# A Minibinder on a Methyltransferase Domain, Edit by Edit

The starting design was a 64-residue minibinder whose three helices lay against a largely hydrophobic patch on its target, a methyltransferase type 11 domain-containing protein.

Target sequence: MLSQVIEKIYDHRRSDSLANDLRRKRFALFNSLIKSTRTPLKILDVGGRPSFWENTGLLNQEGLELEITLLNIEQINHPKFKCVVGDARNMYQFKDLEFDIVFSNSVIEHVGDYNDQLQMANEVKRVGKKYFIQTPNLYFPIEPHFVFPFFQFLPVVLRVWLLTHFNLGWRKKTPDKQKALSSVTSIKLLSKQKLMSLFPEGNLYQEKFWYFTKSFIVYGGW

Starting binder: MDEDFEKLFRAQKKLFEAVKEKDKEAAYLFFEEFLRFLRDNLGLSEEEVLEVAERFRKFFEEYF

Computed backbone of the complex, before any changes:
Amino acid sequence: MLSQVIEKIYDHRRSDSLANDLRRKRFALFNSLIKSTRTPLKILDVGGRPSFWENTGLLNQEGLELEITLLNIEQINHPKFKCVVGDARNMYQFKDLEFDIVFSNSVIEHVGDYNDQLQMANEVKRVGKKYFIQTPNLYFPIEPHFVFPFFQFLPVVLRVWLLTHFNLGWRKKTPDKQKALSSVTSIKLLSKQKLMSLFPEGNLYQEKFWYFTKSFIVYGGW
Amino acid sequence: MDEDFEKLFRAQKKLFEAVKEKDKEAAYLFFEEFLRFLRDNLGLSEEEVLEVAERFRKFFEEYF
Repeated sequence: MLSQVIEKIYDHRRSDSLANDLRRKRFALFNSLIKSTRTPLKILDVGGRPSFWENTGLLNQEGLELEITLLNIEQINHPKFKCVVGDARNMYQFKDLEFDIVFSNSVIEHVGDYNDQLQMANEVKRVGKKYFIQTPNLYFPIEPHFVFPFFQFLPVVLRVWLLTHFNLGWRKKTPDKQKALSSVTSIKLLSKQKLMSLFPEGNLYQEKFWYFTKSFIVYGGW
Repeated sequence: MDEDFEKLFRAQKKLFEAVKEKDKEAAYLFFEEFLRFLRDNLGLSEEEVLEVAERFRKFFEEYF
């Protein structure tokens, strides 16, 4: 009952048209960056899905030759993509500067605490000549995974209590406290300052939603 | 509880308008209302309230 009320109130604020506009702008930025590079391009997509690249149309674009590797913690089977099982924090299977570009959307907030995120950032910079990394802003007023206002600001005990009692966005009600604890603590959103501490040489693009910054793109080596 | 969350969501709309208009006082009013809601309706300890207040202070600095 309460979860249905929460979903109704907040679903309007995530209109498909605005979310699509942000994704389109993100991709336009990426395209502008690769336009000045030579092909073939070896791209590592950390946490990527085949559908993202299939929907861009880039794979069929004449004069653009992309070699895309998808890295995920679980196996993805797909006939058209090189899929590698691995941990973004320790990509030992890849050589230094093996890829022209390391691309990642919405992964670095899932790899653990700041030290884990630092490990990922170091591996991204180790294996890629260039990088393009997107992650949600800690200070966006609606937490994007639980779809609850300021959820990321709440004490852990309150976040666990909410999840044990309600459906929160894409997360179902989780009465088991230990599972709920694991779920709410699995996400560590980054502030602008902490993101730039991971990529101090990077350029920052702020993805705006109305008067708020919804997410960041940090890119470097271009 | 449903009514309390609806009050919180309506107060959040005031925060969006406060950021749009650069209205620091309206933002502080939301901040106070939200902290009061947490303390009075959800039983947060003083330490928990202070932790939340610090996160809101950083939020305020980000947009004002």

Every structure here was modelled, and every verdict on binding is a prediction drawn from those models, not a measurement.

Binder helix 1 ran from the target's N-terminal residues, across a target loop carrying Phe148, Pro149 and Phe150, and on to target Phe212. Helix 2 touched target Phe150, Leu154 and Leu158. Helix 3 stretched from target Pro155 past Phe153 to Tyr139. Each trial edited the incumbent, meaning the best design so far.

## The aromatic contacts

Trial 1 combined Phe34Tyr, Phe56Tyr and Tyr63Trp, and the modelled interface deteriorated. Both binder phenylalanines had rested on target Phe150, while binder Tyr63 had hydrogen-bonded to target Asn137 and the backbone of target Tyr139 and Thr213. The variant could not be placed reliably, so its contacts are unknown. Burying new hydroxyls may have been costly, as may replacing the tyrosine with a larger ring.

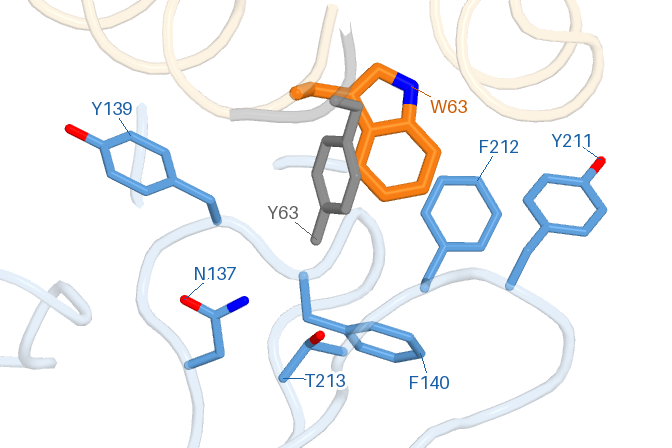
Tyr63Trp beside target Asn137, Tyr139 and Thr213, with the old side chain in gray, the new one in orange and target residues in blue. In every panel, a dashed line is a polar contact in that particular model; the text counts only contacts that most of the models share.

Trial 2, with Val52Ile, Phe56Tyr and Tyr63Phe, ranked lower than the incumbent. Binder Val52 had touched target Pro155, and binder Phe56 had met target Phe150 and Phe153. Phenylalanine at position 63 kept the ring but lacked a hydroxyl for hydrogen bonding. With no dependable pose, the loss could not be traced to one edit.

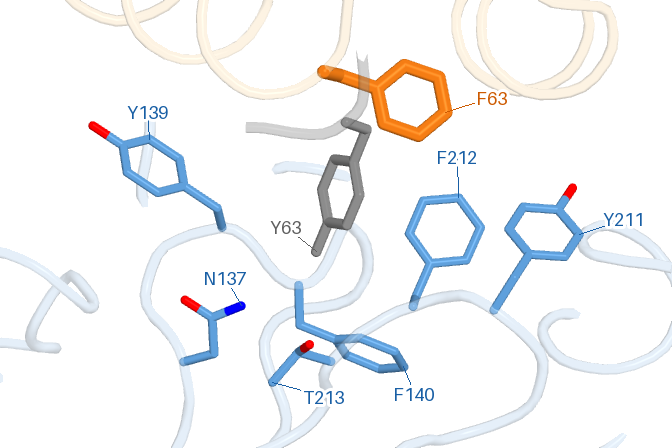
Tyr63Phe among target Asn137, Tyr139, Phe212 and Thr213.

In trial 3, Phe5Tyr, Leu38Tyr and Phe59Ile were predicted to destabilize the complex. Binder Phe5 had leaned on target Leu2 and Phe148, and binder Leu38 on target Leu154. Binder Phe59 had nestled among target Tyr139, Pro141, Phe150, Phe153 and Phe212, a space isoleucine might fill poorly. Again the model settled on no clear arrangement.

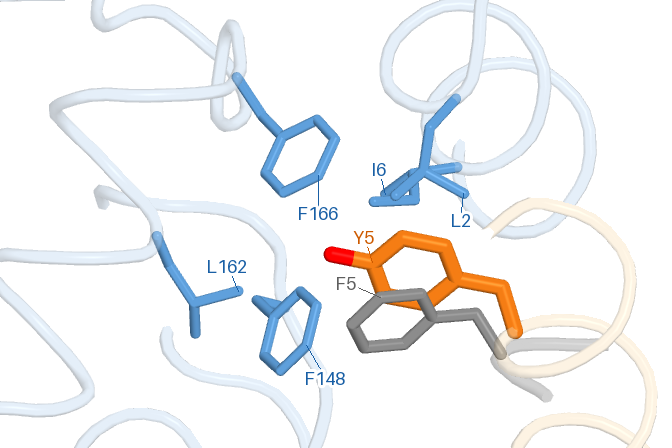
Phe5Tyr near target Leu2 and Phe148, with the variant laid onto the earlier design's pose.

## Around target Pro155 and Pro149

Trial 4 made the single edit Leu44Val, and the ranking hardly moved. This binder loop residue had rested against target Pro155, which the shorter valine only grazed. That contact seemed to matter little, and the starting design remained the incumbent.

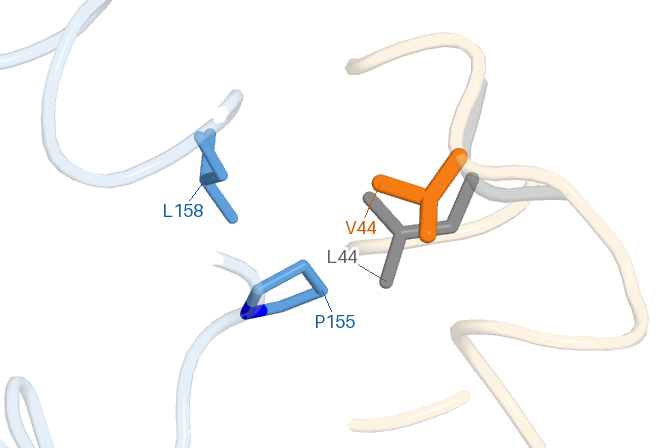
Leu44Val next to target Pro155 and Leu158.

With Lys13Met in trial 5, the modelled interaction got much stronger. The helix 1 lysine had made no lasting contact, whereas methionine reached target Leu2 and Pro149. A flexible, uncharged side chain probably suited those nonpolar neighbours better. Nearby, binder Leu8 gained contacts with target Phe148 and Leu162, and binder Gln12 formed a hydrogen bond to the backbone of target Pro149. The edit was carried forward.

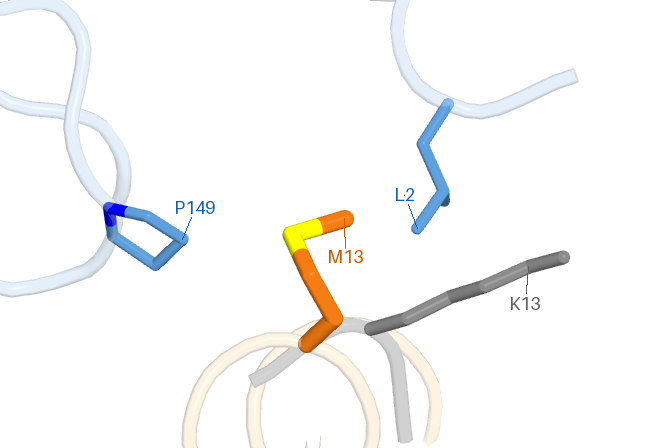
Lys13Met beside target Leu2 and Pro149, with the old binder laid onto the new pose.

Trial 6 introduced Gln12Leu next door, and the modelled interface improved. Leucine gave up glutamine's hydrogen bond, but stayed against target Pro149 and Phe150 and added target Phe148. Covering this hydrophobic loop was apparently worth more than the polar bond, whose partners must shed water to meet. The design with Leu12 and Met13 became the incumbent.

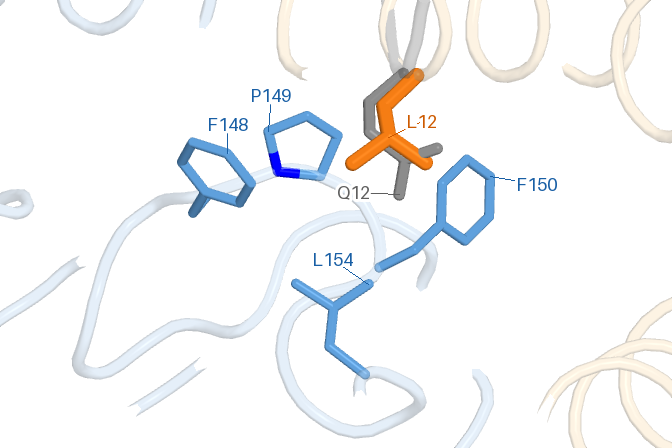
Gln12Leu against target Phe148, Pro149 and Phe150.

Trial 7, the reversal Met13Lys, ranked far lower. In the incumbent, methionine touched target Ile9 and Pro149, and the restored lysine found no stable partner. Leu12 had evidently not made the methionine redundant, so Met13 stayed.

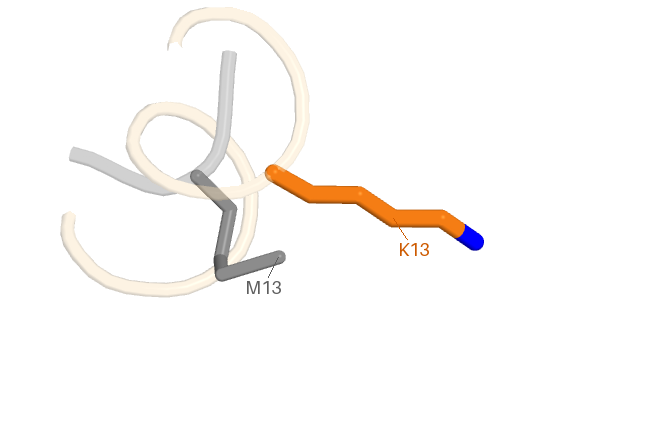
Met13Lys, with the old binder laid onto the new pose and no target residue near enough to be drawn.

## Target Phe150 and its surroundings

Trial 8 tested Phe59Val alone, and the modelled interface deteriorated sharply. The helix 3 phenylalanine had spanned target Tyr139, Pro141, Phe150 and Phe153. Valine held the latter pair but lost Tyr139 and Pro141, and binder Val19 lost a backbone hydrogen bond to target Tyr211. Being hydrophobic was not enough here: the site seemed to need the reach of a large ring.

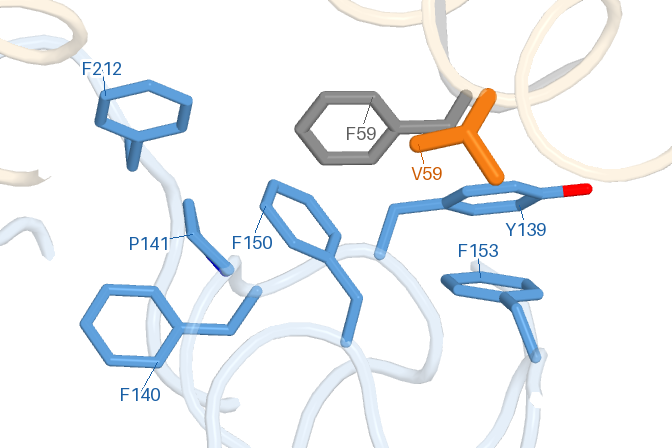
Phe59Val surrounded by target Tyr139, Pro141, Phe150 and Phe153.

Leu8Arg, Phe9Val and Leu15Arg made the trial 9 design far less likely to bind, by the model. Binder Leu8 had met target Leu158 and Leu162, binder Phe9 had covered target Val5, Ile6, Phe148 and Pro149, and binder Leu15 had rested on target Phe150. No trustworthy pose emerged. Putting charges on this oily face of helix 1 was a plausible cause, though the trial did not separate the edits.

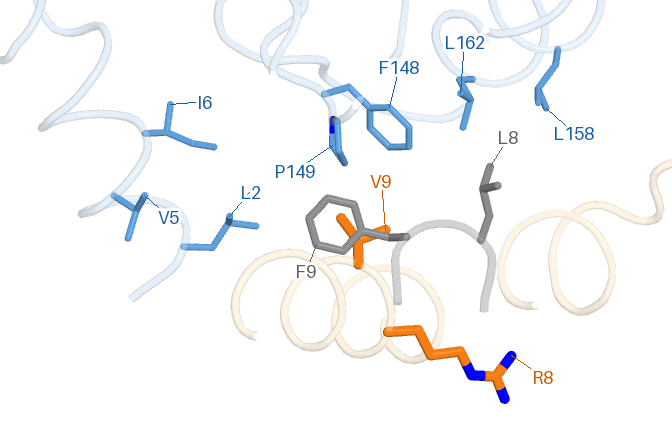
Phe9Val and Leu8Arg near target Val5, Phe148, Leu158 and Leu162.

Trial 10 brought together Leu8Glu, Phe9Tyr and Leu44Ala, and the modelled interaction got weaker. Glutamate kept target Leu158 but lost Leu162. Tyrosine stayed on target Phe148 and Pro149 while trading Val5 and Ile6 for Leu2, and alanine gave up an already faint contact with target Pro155. A carboxylate beside target leucines may have been unfavorable, but the other edits could have contributed.

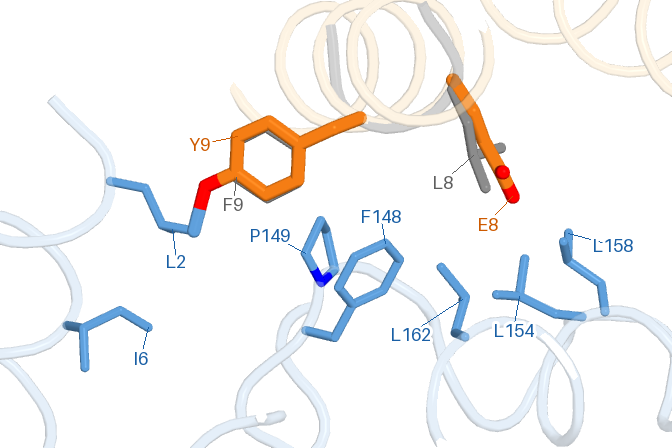
Phe9Tyr and Leu8Glu with target Leu2, Phe148, Pro149, Leu158 and Leu162.

In trial 11, Asp2Ala, Leu15Ala and Lys58Tyr were predicted to destabilize the complex greatly. Binder position 2 lost its glancing contacts with target Leu2 and Phe166, and Tyr58 lay against target Tyr139 as the lysine had. Alanine at position 15 only brushed target Phe150, which leucine had covered. That lost packing was the likeliest explanation, although it was never tested alone.

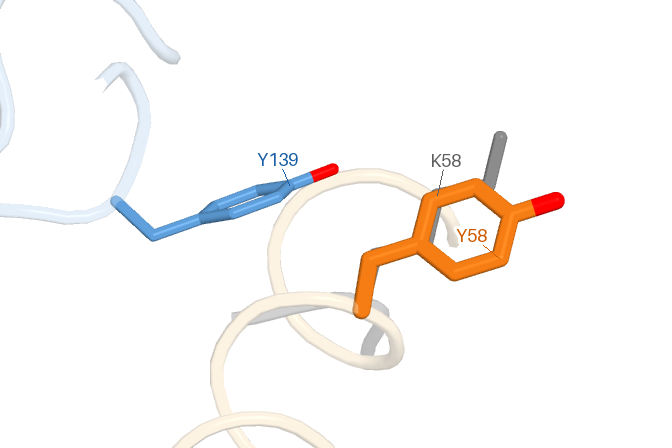
Lys58Tyr beside target Tyr139.

Trial 12 carried Leu12Tyr, Phe56Tyr and Tyr63Phe, and it ranked far below the incumbent. Binder Leu12 and Phe56 had both touched target Phe150, and binder Tyr63 had hydrogen-bonded to the backbone of target Tyr139. The variant's placement was too uncertain to read. Crowding by the new tyrosines and loss of that bond were both possible causes.

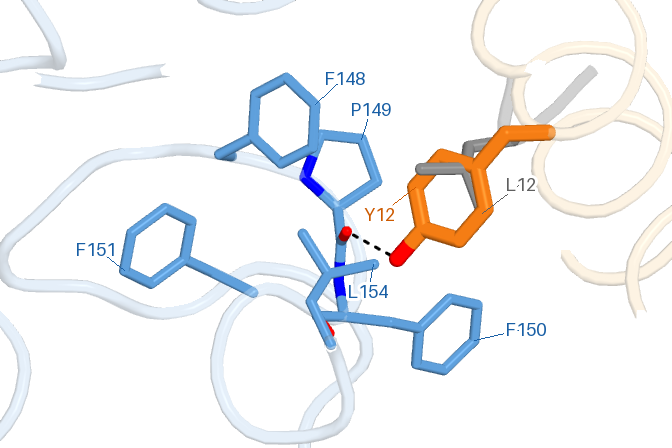
Leu12Tyr among target Phe148, Pro149, Phe150 and Leu154.

## The rim of the patch

Arg55Met, in trial 13, left the modelled interaction about as strong as before. The helix 3 arginine had hydrogen-bonded to the backbone of target Phe153 and Leu154. Methionine lost those bonds, stayed against Phe153 and reached target Leu138. New packing may have offset the missing bonds, and the edit was not kept.

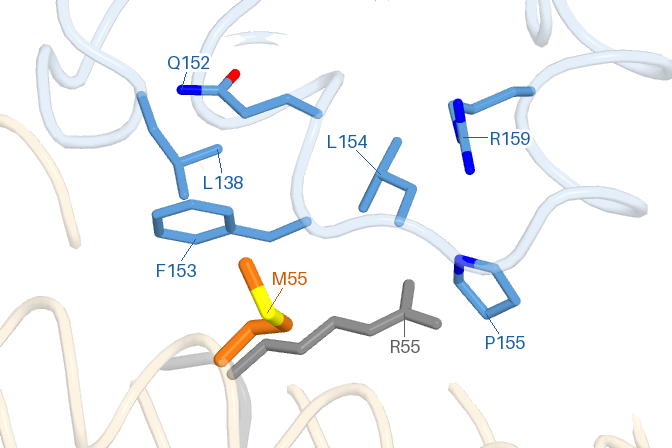
Arg55Met near target Leu138, Phe153, Leu154 and Arg159.

Trial 14 took Phe9Val by itself, and the design ranked about level with the incumbent. Valine retained target Phe148 but let go of Val5, Ile6 and Pro149, so the contacts alone did not explain the tolerance. The result pointed toward one or both arginines as the trouble in trial 9. The incumbent kept Phe9.

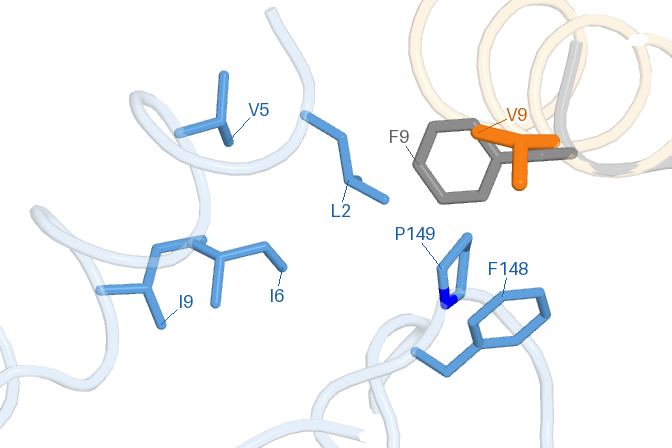
Phe9Val with target Val5, Ile6, Phe148 and Pro149.

Trial 15 combined Phe34Leu, Leu42Met and Glu62Ile, and the modelled interface improved. On binder helix 2, position 34 lost contact with target Leu154, while position 42 moved from target Leu158 to Trp161. On helix 3, isoleucine replaced glutamate against target Tyr139, and neighbouring binder Tyr63 regained its hydrogen bond to the backbone of target Thr213. Methionine and isoleucine may have suited those aromatic partners better, but no single edit could be credited. All three were kept.

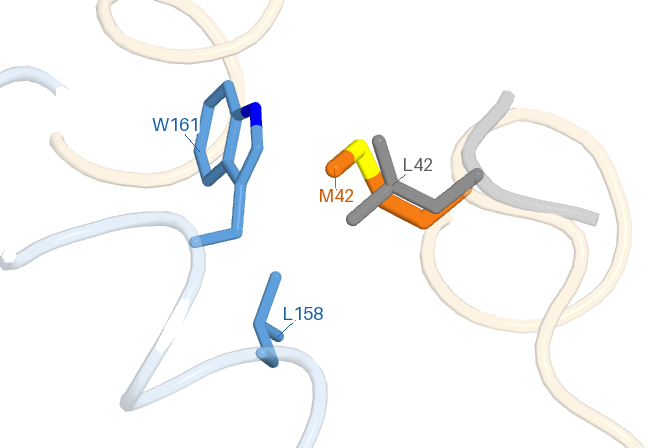
Leu42Met beside target Leu158 and Trp161.

## The whole interface

The best design came from trial 15 and carried Gln12Leu, Lys13Met, Phe34Leu, Leu42Met and Glu62Ile. It ranked far higher than the start, and its interface was predicted with confidence.

Final binder: MDEDFEKLFRALMKLFEAVKEKDKEAAYLFFEELLRFLRDNMGLSEEEVLEVAERFRKFFEIYF

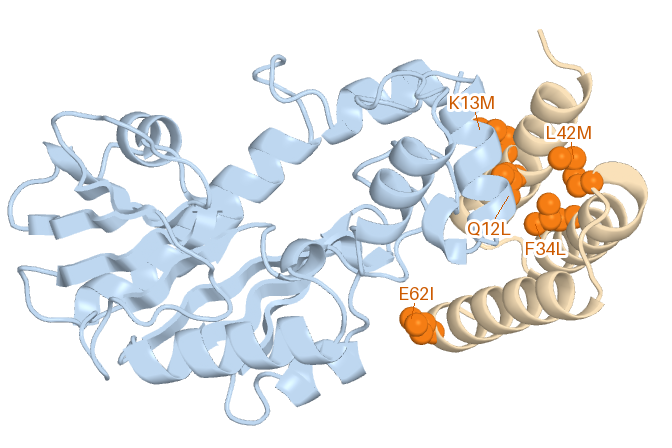
The final complex, with the target in pale blue, the binder in pale orange and side chains that differ from the start as orange spheres.

The predictions favored a binder that covered the target loop from Phe148 to Phe150 with nonpolar side chains. The clearest evidence came from single edits, which supported leucine over glutamine at binder position 12, methionine over lysine at 13, and phenylalanine over valine at 59, where the ring reached target Tyr139 and Pro141.

Grouped edits gave more tentative support for keeping binder Leu8, Leu15, Phe56 and the hydrogen-bonding Tyr63, and for adopting Leu34, Met42 and Ile62 as a set. Binder positions 9, 44 and 55 each tolerated a nonpolar replacement. By the model, the changes to avoid were charges on the hydrophobic face of helix 1, smaller side chains at position 59 and probably 15, and possibly extra hydroxyls around target Phe150.